# Side-chain chemistry at an antibody interface with ubiquitin-related modifier 1

The site considered here, on ubiquitin-related modifier 1 from Pleosporineae, posed a problem of mixed chemistry. Its strands offered hydrophobic side chains, but acidic and basic groups lay close around them, so an antibody Fv had to cover nonpolar surface without burying unpartnered charges.

Target sequence: MSDDATIPITIEFSGGLEILFANQKKYNLSLPTKDESGEPATVAFLVRYLCDHIMKDPRKELFVLDDTVRPGILVLINEADWELEGEDKYQVQKDDHIMFVSTLHGG

Starting Fv: VH: DVQLQESGPSLVKPSQTLSLTCSVTGDLSLFTLWSWIRKFPGNRLEYMGFVIGRRITVYNPSLKSRISITRDTSKNQYYLDLNSVTTEDTATYYCANDDMDYWGQGTLVTVSA VL: DIVLTQSPATLSVTPGNSVSLSCRASQSVLEGLHWYQQKSHESPRLLIKYISELASGIPSRFSGSGSGTDFTLSINSVETEDFGMYFCQQDLLASTTFGGGTKLEIK

Predicted structure:
Amino acid sequence: MSDDATIPITIEFSGGLEILFANQKKYNLSLPTKDESGEPATVAFLVRYLCDHIMKDPRKELFVLDDTVRPGILVLINEADWELEGEDKYQVQKDDHIMFVSTLHGG
Amino acid sequence: DVQLQESGPSLVKPSQTLSLTCSVTGDLSLFTLWSWIRKFPGNRLEYMGFVIGRRITVYNPSLKSRISITRDTSKNQYYLDLNSVTTEDTATYYCANDDMDYWGQGTLVTVSA
Amino acid sequence: DIVLTQSPATLSVTPGNSVSLSCRASQSVLEGLHWYQQKSHESPRLLIKYISELASGIPSRFSGSGSGTDFTLSINSVETEDFGMYFCQQDLLASTTFGGGTKLEIK
Repeated sequence: MSDDATIPITIEFSGGLEILFANQKKYNLSLPTKDESGEPATVAFLVRYLCDHIMKDPRKELFVLDDTVRPGILVLINEADWELEGEDKYQVQKDDHIMFVSTLHGG
Repeated sequence: DVQLQESGPSLVKPSQTLSLTCSVTGDLSLFTLWSWIRKFPGNRLEYMGFVIGRRITVYNPSLKSRISITRDTSKNQYYLDLNSVTTEDTATYYCANDDMDYWGQGTLVTVSA
Repeated sequence: DIVLTQSPATLSVTPGNSVSLSCRASQSVLEGLHWYQQKSHESPRLLIKYISELASGIPSRFSGSGSGTDFTLSINSVETEDFGMYFCQQDLLASTTFGGGTKLEIK
């Protein structure tokens, strides 16, 4: 069997972040279940995937700093702050709704 | 299709708390950020802040010590509380979705002794 | 804080003539500049999003242009229903602010 299994998820951008993603706030994605190393896909992998496959704007520093979302971006996993879910180590699940919101303060 | 409607008192005395409700009907998938905006006499608009989910809030720093935005997911309503009001808080208050392409009709609140 | 300065404050025009309204940002807002119309006793109505994209149902006599810090809303052949207030708004940096508005009135 192929190792290219995917899961459906919904991604949402707000606070101006959608400008990096073709002015589209909501994406329905088929996310690979495994990261580049064959480990289960986490939010850390999702962020790289968004930068590598979805982002249309070259200014990655407006989204990512030091291999994670930049300070000042709220990350919500199913309407809960990702700090309650393990942050970038959270394993993405089928039908997750993950939202990225840029806020007034950079951190 | 979405409709928003603000409700609450039209007159509030100085030092009291201004409390408003926004009732939302229709396609709730259009609402991720649940926003309040106000318009002062003289046509100046001020974005007040938003709530996401039940309790995640971001407020305009100029209001941070006085404002609370909360949401009751069981009633499709969200609320604005602005405490310690003065006459400078006299404005028309609007609720809106995150794209601000759907607005309530607005409610004028006058702060007066 | 990003300050949006609109000029002129009031613009008098005879119906049928064309006008341009200016919005200047204190720093770059990239593509995160939007325009609203507000007629007397009505709520604001989104006209233009992302500098130049017409919102749904907006007549083609409205157009937007600009980049960086200088933006223009143009109305070709003003109609009597166009009189009212016009506001620019930015939200790129999660610091949503509005311009002071331009009143478009009959000459």

All structures and outcomes below reflect a predictive model's reading of the interface rather than laboratory measurement. Antibody residues are marked HC (heavy chain) or LC (light chain) and numbered sequentially along each chain; unmarked residues belong to the target.

At the outset, the HC loops covered L76 and M99 and reached E12 and K25, while the LC loops met E18, I19, N23 and R59. Each design was made from, and compared with, the best so far, termed the working design.

## 1. HC I56R

HC I56, in CDR-H2, rested against L76 and D81. With arginine there, the binder was predicted to be comparable to the working design, and the swap was dropped. The arginine contacted L74 and formed a salt bridge with D81, but L76 packing and the HC T32 hydrogen bond to E12 were lost. Gains and losses apparently cancelled.

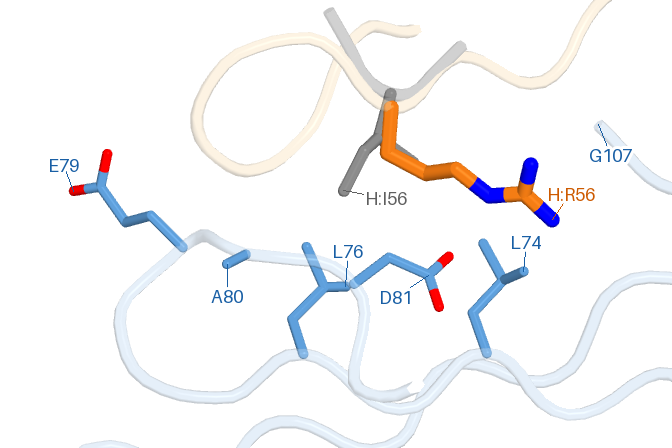
HC I56R near L74, L76 and D81, with the old side chain in gray, the new in orange and target residues in blue. The close-ups each come from a single predicted structure, whose polar contacts are dashed; the discussion ignores those that don't recur across predictions.

## 2. HC I52V

HC I52, also in CDR-H2, lay against L76. The valine variant's predicted hold was firmer, and it became the working design. Although smaller, valine reached both L76 and M99. HC F31 and HC R54 gained contact with E79, the latter through a backbone hydrogen bond, while HC T32 released E12 and M99. Removing a methylene probably let the loop settle differently on the hydrophobic patch.

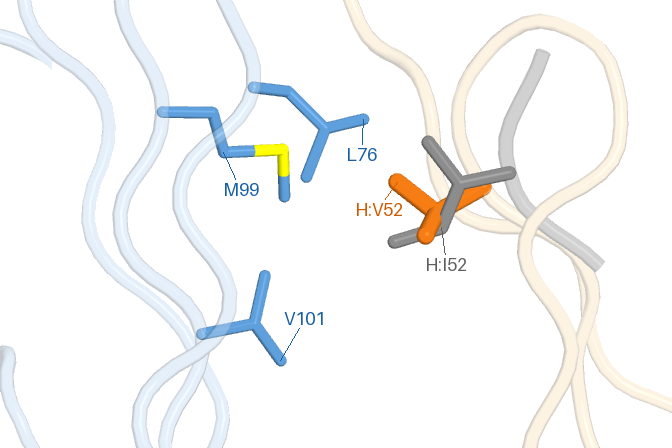
HC I52V beside L76, M99 and V101.

## 3. LC A94T

LC A94, in CDR-L3, only grazed H105. With threonine, computed affinity held steady, and the swap was not kept. The new residue brushed S102, T103 and L104 without forming a steady hydrogen bond, so its hydroxyl seemingly went unused.

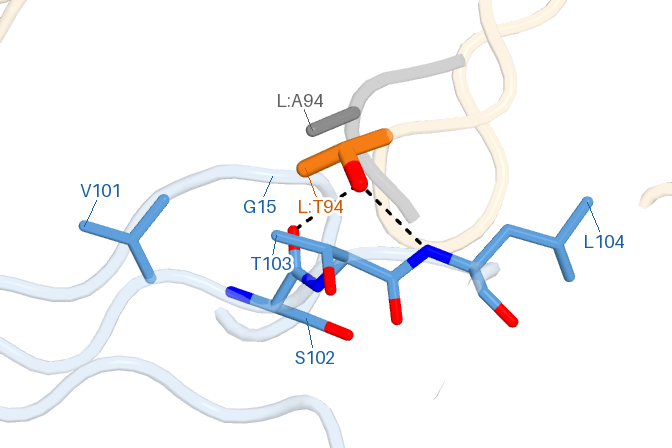
LC A94T beside S102, T103 and L104.

## 4. HC F31L

HC F31, in CDR-H1, leaned on E79 and H97. Predicted binding held with leucine, and phenylalanine was retained. The leucine made no consistent target contact. The contacts did not explain why this cost nothing, although the ring may have contributed little in this background.

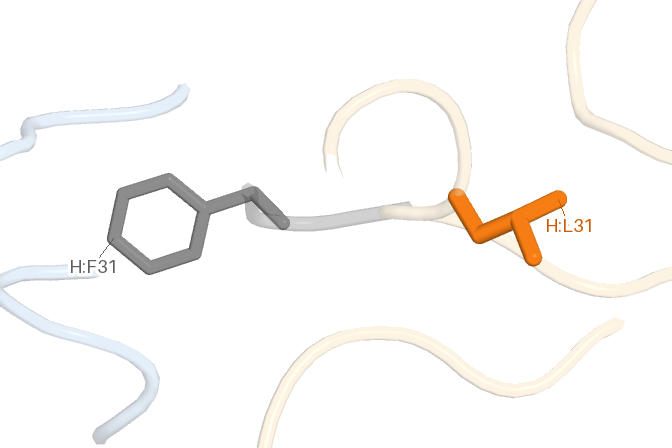
HC F31L, with the old binder laid onto the new pose and no target residue near enough to draw.

## 5. LC A94S

Serine next replaced LC A94, which still only skimmed H105. Binding was expected to be stronger than the working design's, and the swap was carried forward. LC S94 hydrogen-bonded to the S102 backbone through both its own backbone and its hydroxyl, and it joined LC L93 in contacting T103. Since threonine had offered a hydroxyl without these bonds, close approach to the strand probably required a small, unbranched side chain.

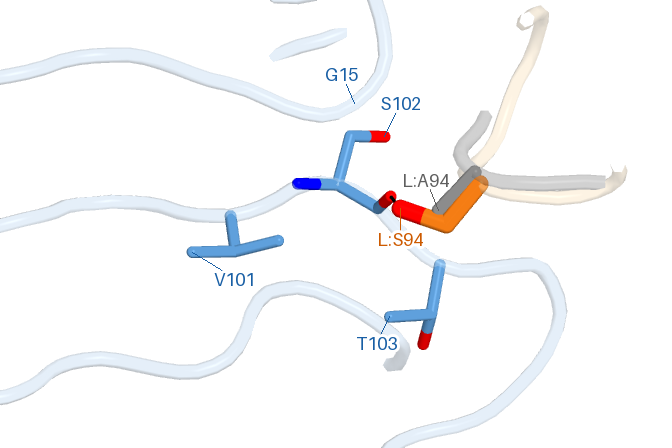
LC A94S beside V101, S102 and T103.

## 6. HC R54Y, HC I56T, LC L93Y and LC S95R

In CDR-H2, HC R54 made a backbone hydrogen bond with E79, and HC I56 touched L76 and D81. In CDR-L3, LC L93 bonded through its backbone to G15 and L104 and lay against T103 and L104, whereas LC S95 had no steady partner. The combined variant was predicted to be a stronger binder and became the working design.

HC Y54 kept the backbone bond and added packing against E79 and A80, while HC T56 made only glancing contacts. LC Y93 lost the L104 hydrogen bond but kept the other contacts and reached R70, and LC R95 settled against L104. Broader coverage plausibly helped, but no single swap could be credited.

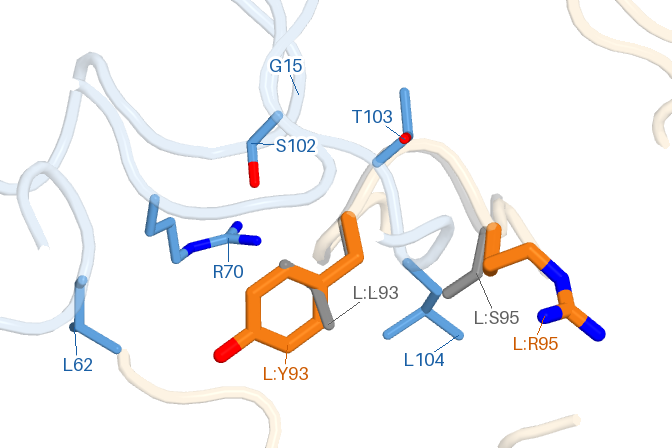
LC L93Y and LC S95R near G15, R70, T103 and L104.

## 7. HC Y54D, LC L30S, LC E31M and LC Y50H

HC Y54 engaged E79 and A80, and LC L30 grazed R59 and L62. LC E31 touched I19 and formed a salt bridge with R59, while LC Y50 hydrogen-bonded to E18 and covered E18, I19 and N23. The variant's modelled hold was far looser, and all four swaps were discarded.

HC D54 kept its backbone bond but placed a negative charge beside E79. LC M31 could not form the salt bridge, LC H50 lost I19, and LC S30 remained peripheral. CDR-L3 also shed some packing. Charge repulsion and the missing ion pair were likely contributors, though their effects could not be separated.

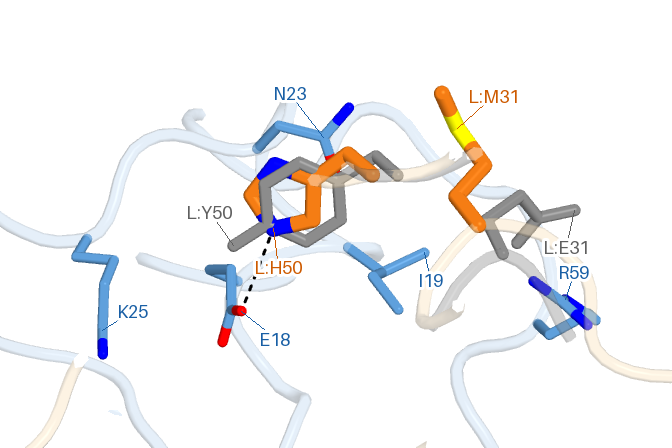
LC Y50H and LC E31M near E18, I19, N23 and R59.

## 8. LC L92Q

LC L92, in CDR-L3, lightly touched G15 and G16. With glutamine, predicted affinity declined, so leucine stayed. The glutamine made only faint contacts, and neighbouring LC Y93 lost its G15 backbone bond and its packing with R70 and T103. New contacts from LC Y93 to H105 and HC F50 to L74 did not compensate. Leucine may have served mainly to position the loop.

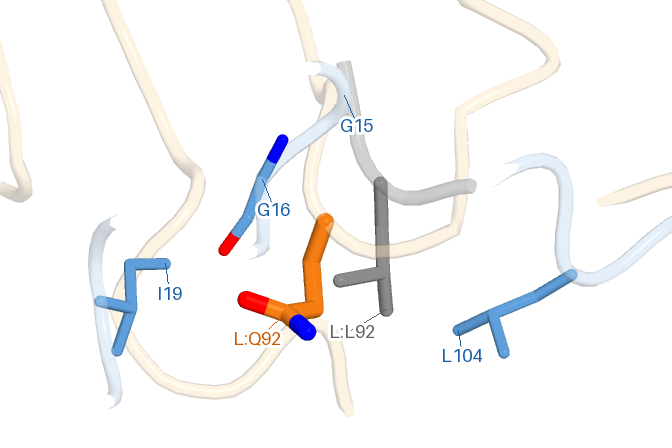
LC L92Q near G15, G16, I19 and L104.

## 9. HC F31E, HC L33R, LC S94L and LC R95T

HC F31 by now lay against N78, E79, H97, I98 and M99, while HC L33 grazed S14 and M99. LC S94 bonded to S102, and LC R95 touched L104. Computed binding worsened with these swaps, and none was kept.

HC E31 and LC T95 had no steady partners, although HC R33 hydrogen-bonded to S14. LC L94 exchanged the S102 bonds for a backbone bond to L104, and LC Y93 lost G15 and R70. CDR-L3 had apparently slid along the target, but the decline could not be assigned to one swap.

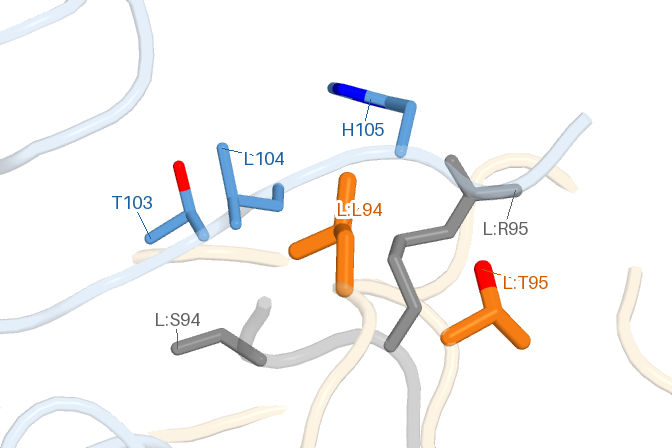
LC S94L and LC R95T near T103, L104 and H105, with the old binder laid onto the new pose.

## 10. HC G53I

HC G53, in CDR-H2, made slight contact with L76 and E79. The isoleucine variant was expected to bind far more weakly than the working design and was rejected. Isoleucine pressed against E79, and HC T32 regained E12 and M99. However, HC Y54 lost its E79 backbone bond and its A80 contact, and framework residue HC R71 lost a salt bridge with E79. The added bulk probably pushed the loop away.

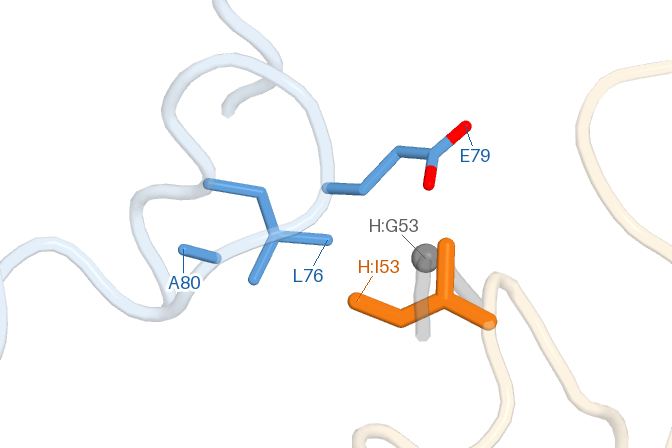
HC G53I beside L76, E79 and A80.

## 11. HC F31I, HC Y54T, HC D98N and LC Y50N

HC F31 spanned the patch from N78 to M99, and HC Y54 covered E79 and A80. HC D98, in CDR-H3, hydrogen-bonded to S14 and paired with K25, while LC Y50 engaged E18, I19 and N23. The variant was predicted to be a far weaker binder and was set aside.

HC I31 lost steady contact, and HC T54 kept only the backbone bond. HC N98 lost both polar interactions, and LC N50 merely brushed N23. Removing three rings and a charge probably depleted the interface, though their individual costs remained unknown.

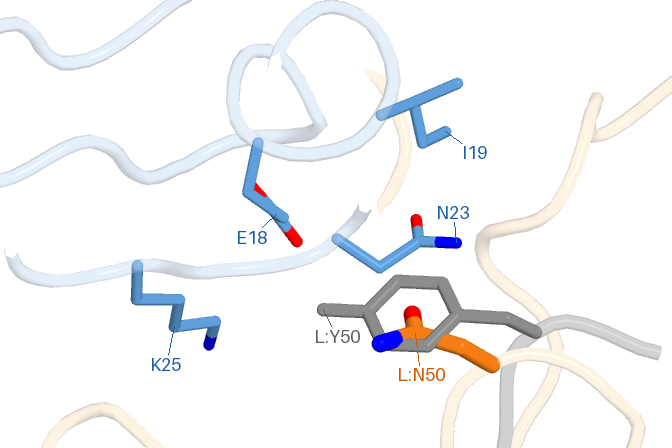
LC Y50N near E18, I19, N23 and K25.

## 12. HC L33W

HC L33, in CDR-H1, sat at the edge of contact with S14 and M99. With tryptophan, the predicted hold was looser, and leucine was retained. The indole lay against S14 and V101, but HC D98 lost its S14 hydrogen bond and K25 salt bridge. The new packing seemingly came at the expense of more valuable polar contacts.

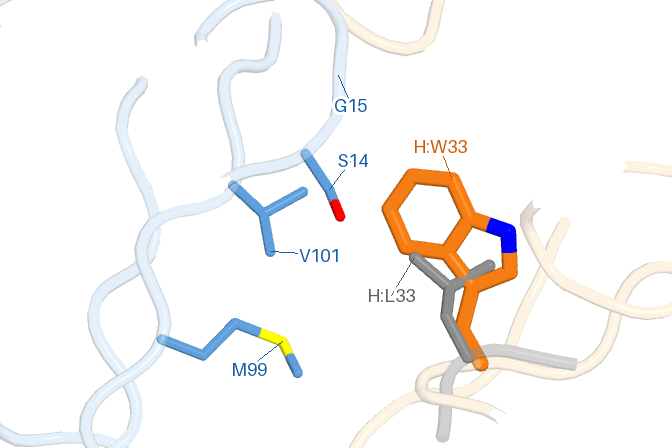
HC L33W beside S14, M99 and V101.

## 13. HC G53M

Methionine was substituted for HC G53, which skirted L76 and E79. Modelled affinity declined sharply, and the swap was discarded. Methionine contacted L76, E79, H97 and M99, yet the same HC Y54 and HC R71 interactions vanished as with isoleucine. Even a flexible side chain appeared to obstruct the approach to E79.

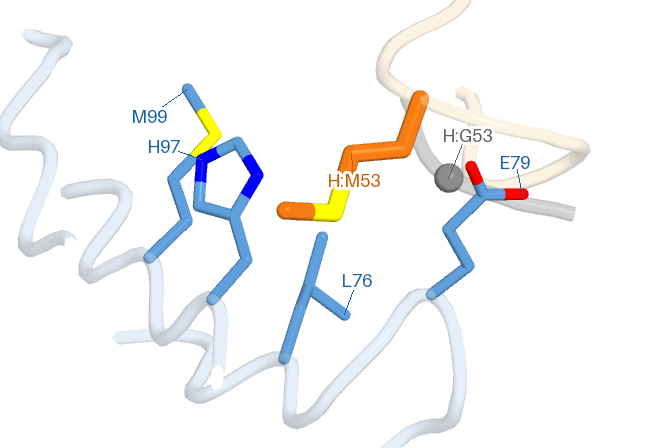
HC G53M among L76, E79, H97 and M99.

## 14. HC Y54M

HC Y54 lay against E79 and A80 and bonded to the E79 backbone. Predicted binding held with methionine, and the working design stayed unchanged. The packing disappeared but the hydrogen bond survived, suggesting that the ring itself was dispensable.

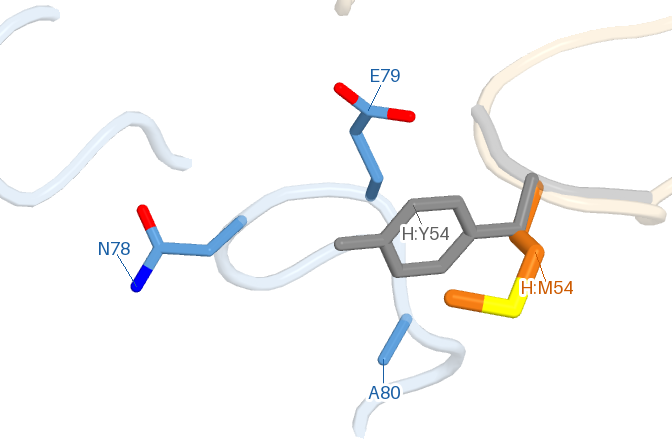
HC Y54M beside N78, E79 and A80.

## 15. HC L30T

HC L30, in CDR-H1, made marginal contact with E79 and H97. The threonine variant was expected to bind on par with the working design and was not adopted. Threonine had no steady partner, consistent with a peripheral position that contributed little.

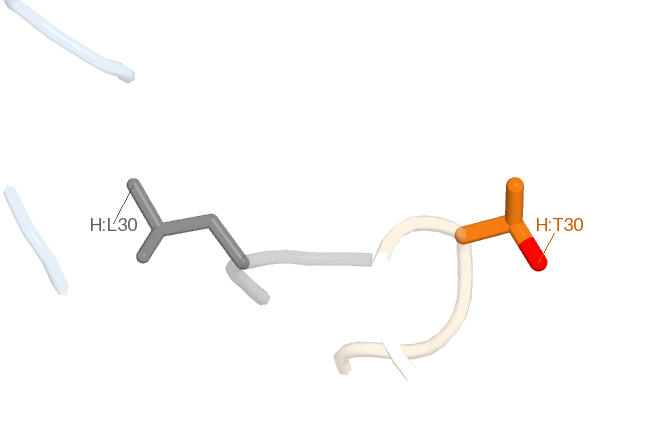
HC L30T, with the old binder laid onto the new pose and no target residue near enough to draw.

## 16. HC G53K

Lysine replaced HC G53, next to L76 and the acidic E79. This binder was predicted to be far weaker than the working design, so glycine remained. Lysine formed its own salt bridge with E79, but the HC R71 bridge, the HC Y54 backbone bond and HC V52 packing with M99 were lost. Branched, flexible and charged side chains had all disrupted the same E79 interactions, implying a need for glycine's small size or backbone freedom.

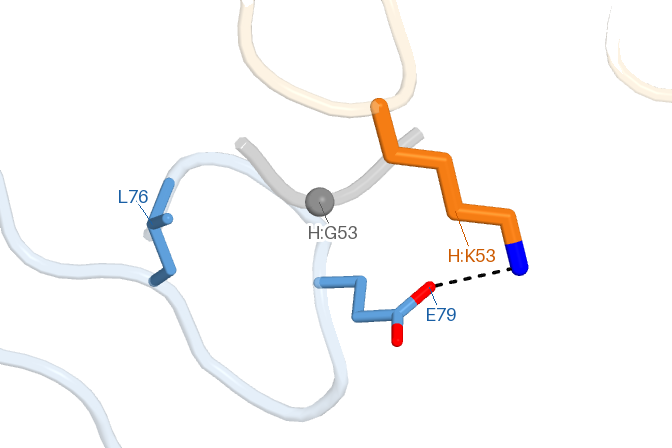
HC G53K beside L76 and E79.

## 17. LC Y93R

LC Y93 bonded to the G15 backbone and rested against R70, T103 and L104. With arginine, the computed hold was looser, and the swap was rejected. Only a faint L104 contact remained. A positive charge was probably unwelcome near R70, where both leucine and tyrosine had supported the G15 bond.

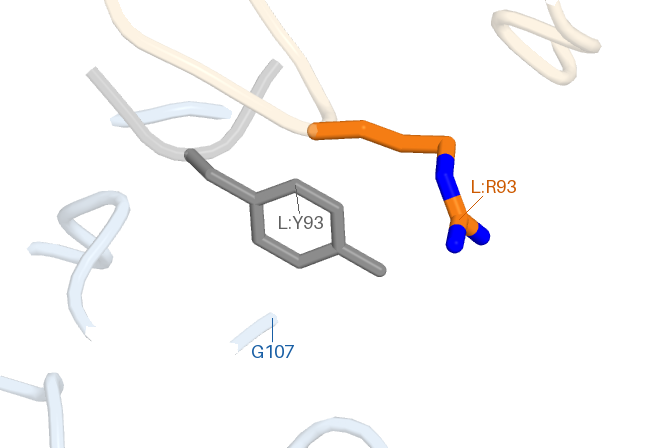
LC Y93R with G107, the old binder having been laid onto the new pose.

## The resulting interface

The best binder overall was design 6, carrying HC I52V, HC R54Y, HC I56T, LC L93Y, LC A94S and LC S95R. It was predicted to bind far better than the starting Fv, with a confidently modelled interface, although LC D91 still lay near the like-charged E18.

Final Fv: VH: DVQLQESGPSLVKPSQTLSLTCSVTGDLSLFTLWSWIRKFPGNRLEYMGFVVGYRTTVYNPSLKSRISITRDTSKNQYYLDLNSVTTEDTATYYCANDDMDYWGQGTLVTVSA VL: DIVLTQSPATLSVTPGNSVSLSCRASQSVLEGLHWYQQKSHESPRLLIKYISELASGIPSRFSGSGSGTDFTLSINSVETEDFGMYFCQQDLYSRTTFGGGTKLEIK

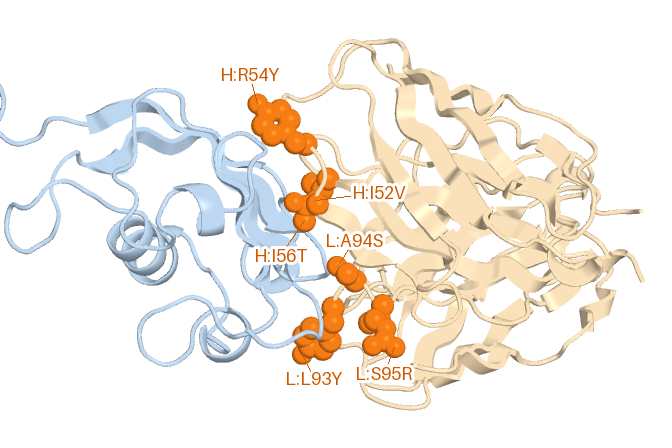
The final complex, with the target in pale blue, the binder in pale orange and side chains that differ from the start as orange spheres.

The predictions favored close backbone approach in two places. In CDR-H2, a compact hydrophobe, HC V52, covered L76 and M99, and HC G53 appeared to let HC Y54 and HC R71 engage E79. In CDR-L3, they favored hydrophobic LC L92, an uncharged bulky residue such as LC Y93, and the small hydroxyl side chain of LC S94 against the S102 backbone.

Around these, acidic HC D98 and HC D99 met K25, acidic LC E31 met R59, and aromatic LC Y50 and HC F31 covered the I19 and H97 regions. Support for these was less direct: most were changed only in combination, HC D99 was never varied, and leucine had replaced HC F31 without predicted cost early on. HC positions 30, 54 and 56 tolerated some variation.

The predictions disfavored every side chain tried in place of HC G53, tryptophan at HC 33, glutamine at LC 92, arginine at LC 93 and, less certainly, an acid beside E79. Above all, they favored preserving the existing backbone hydrogen bonds and salt bridges over adding contacts that displaced them.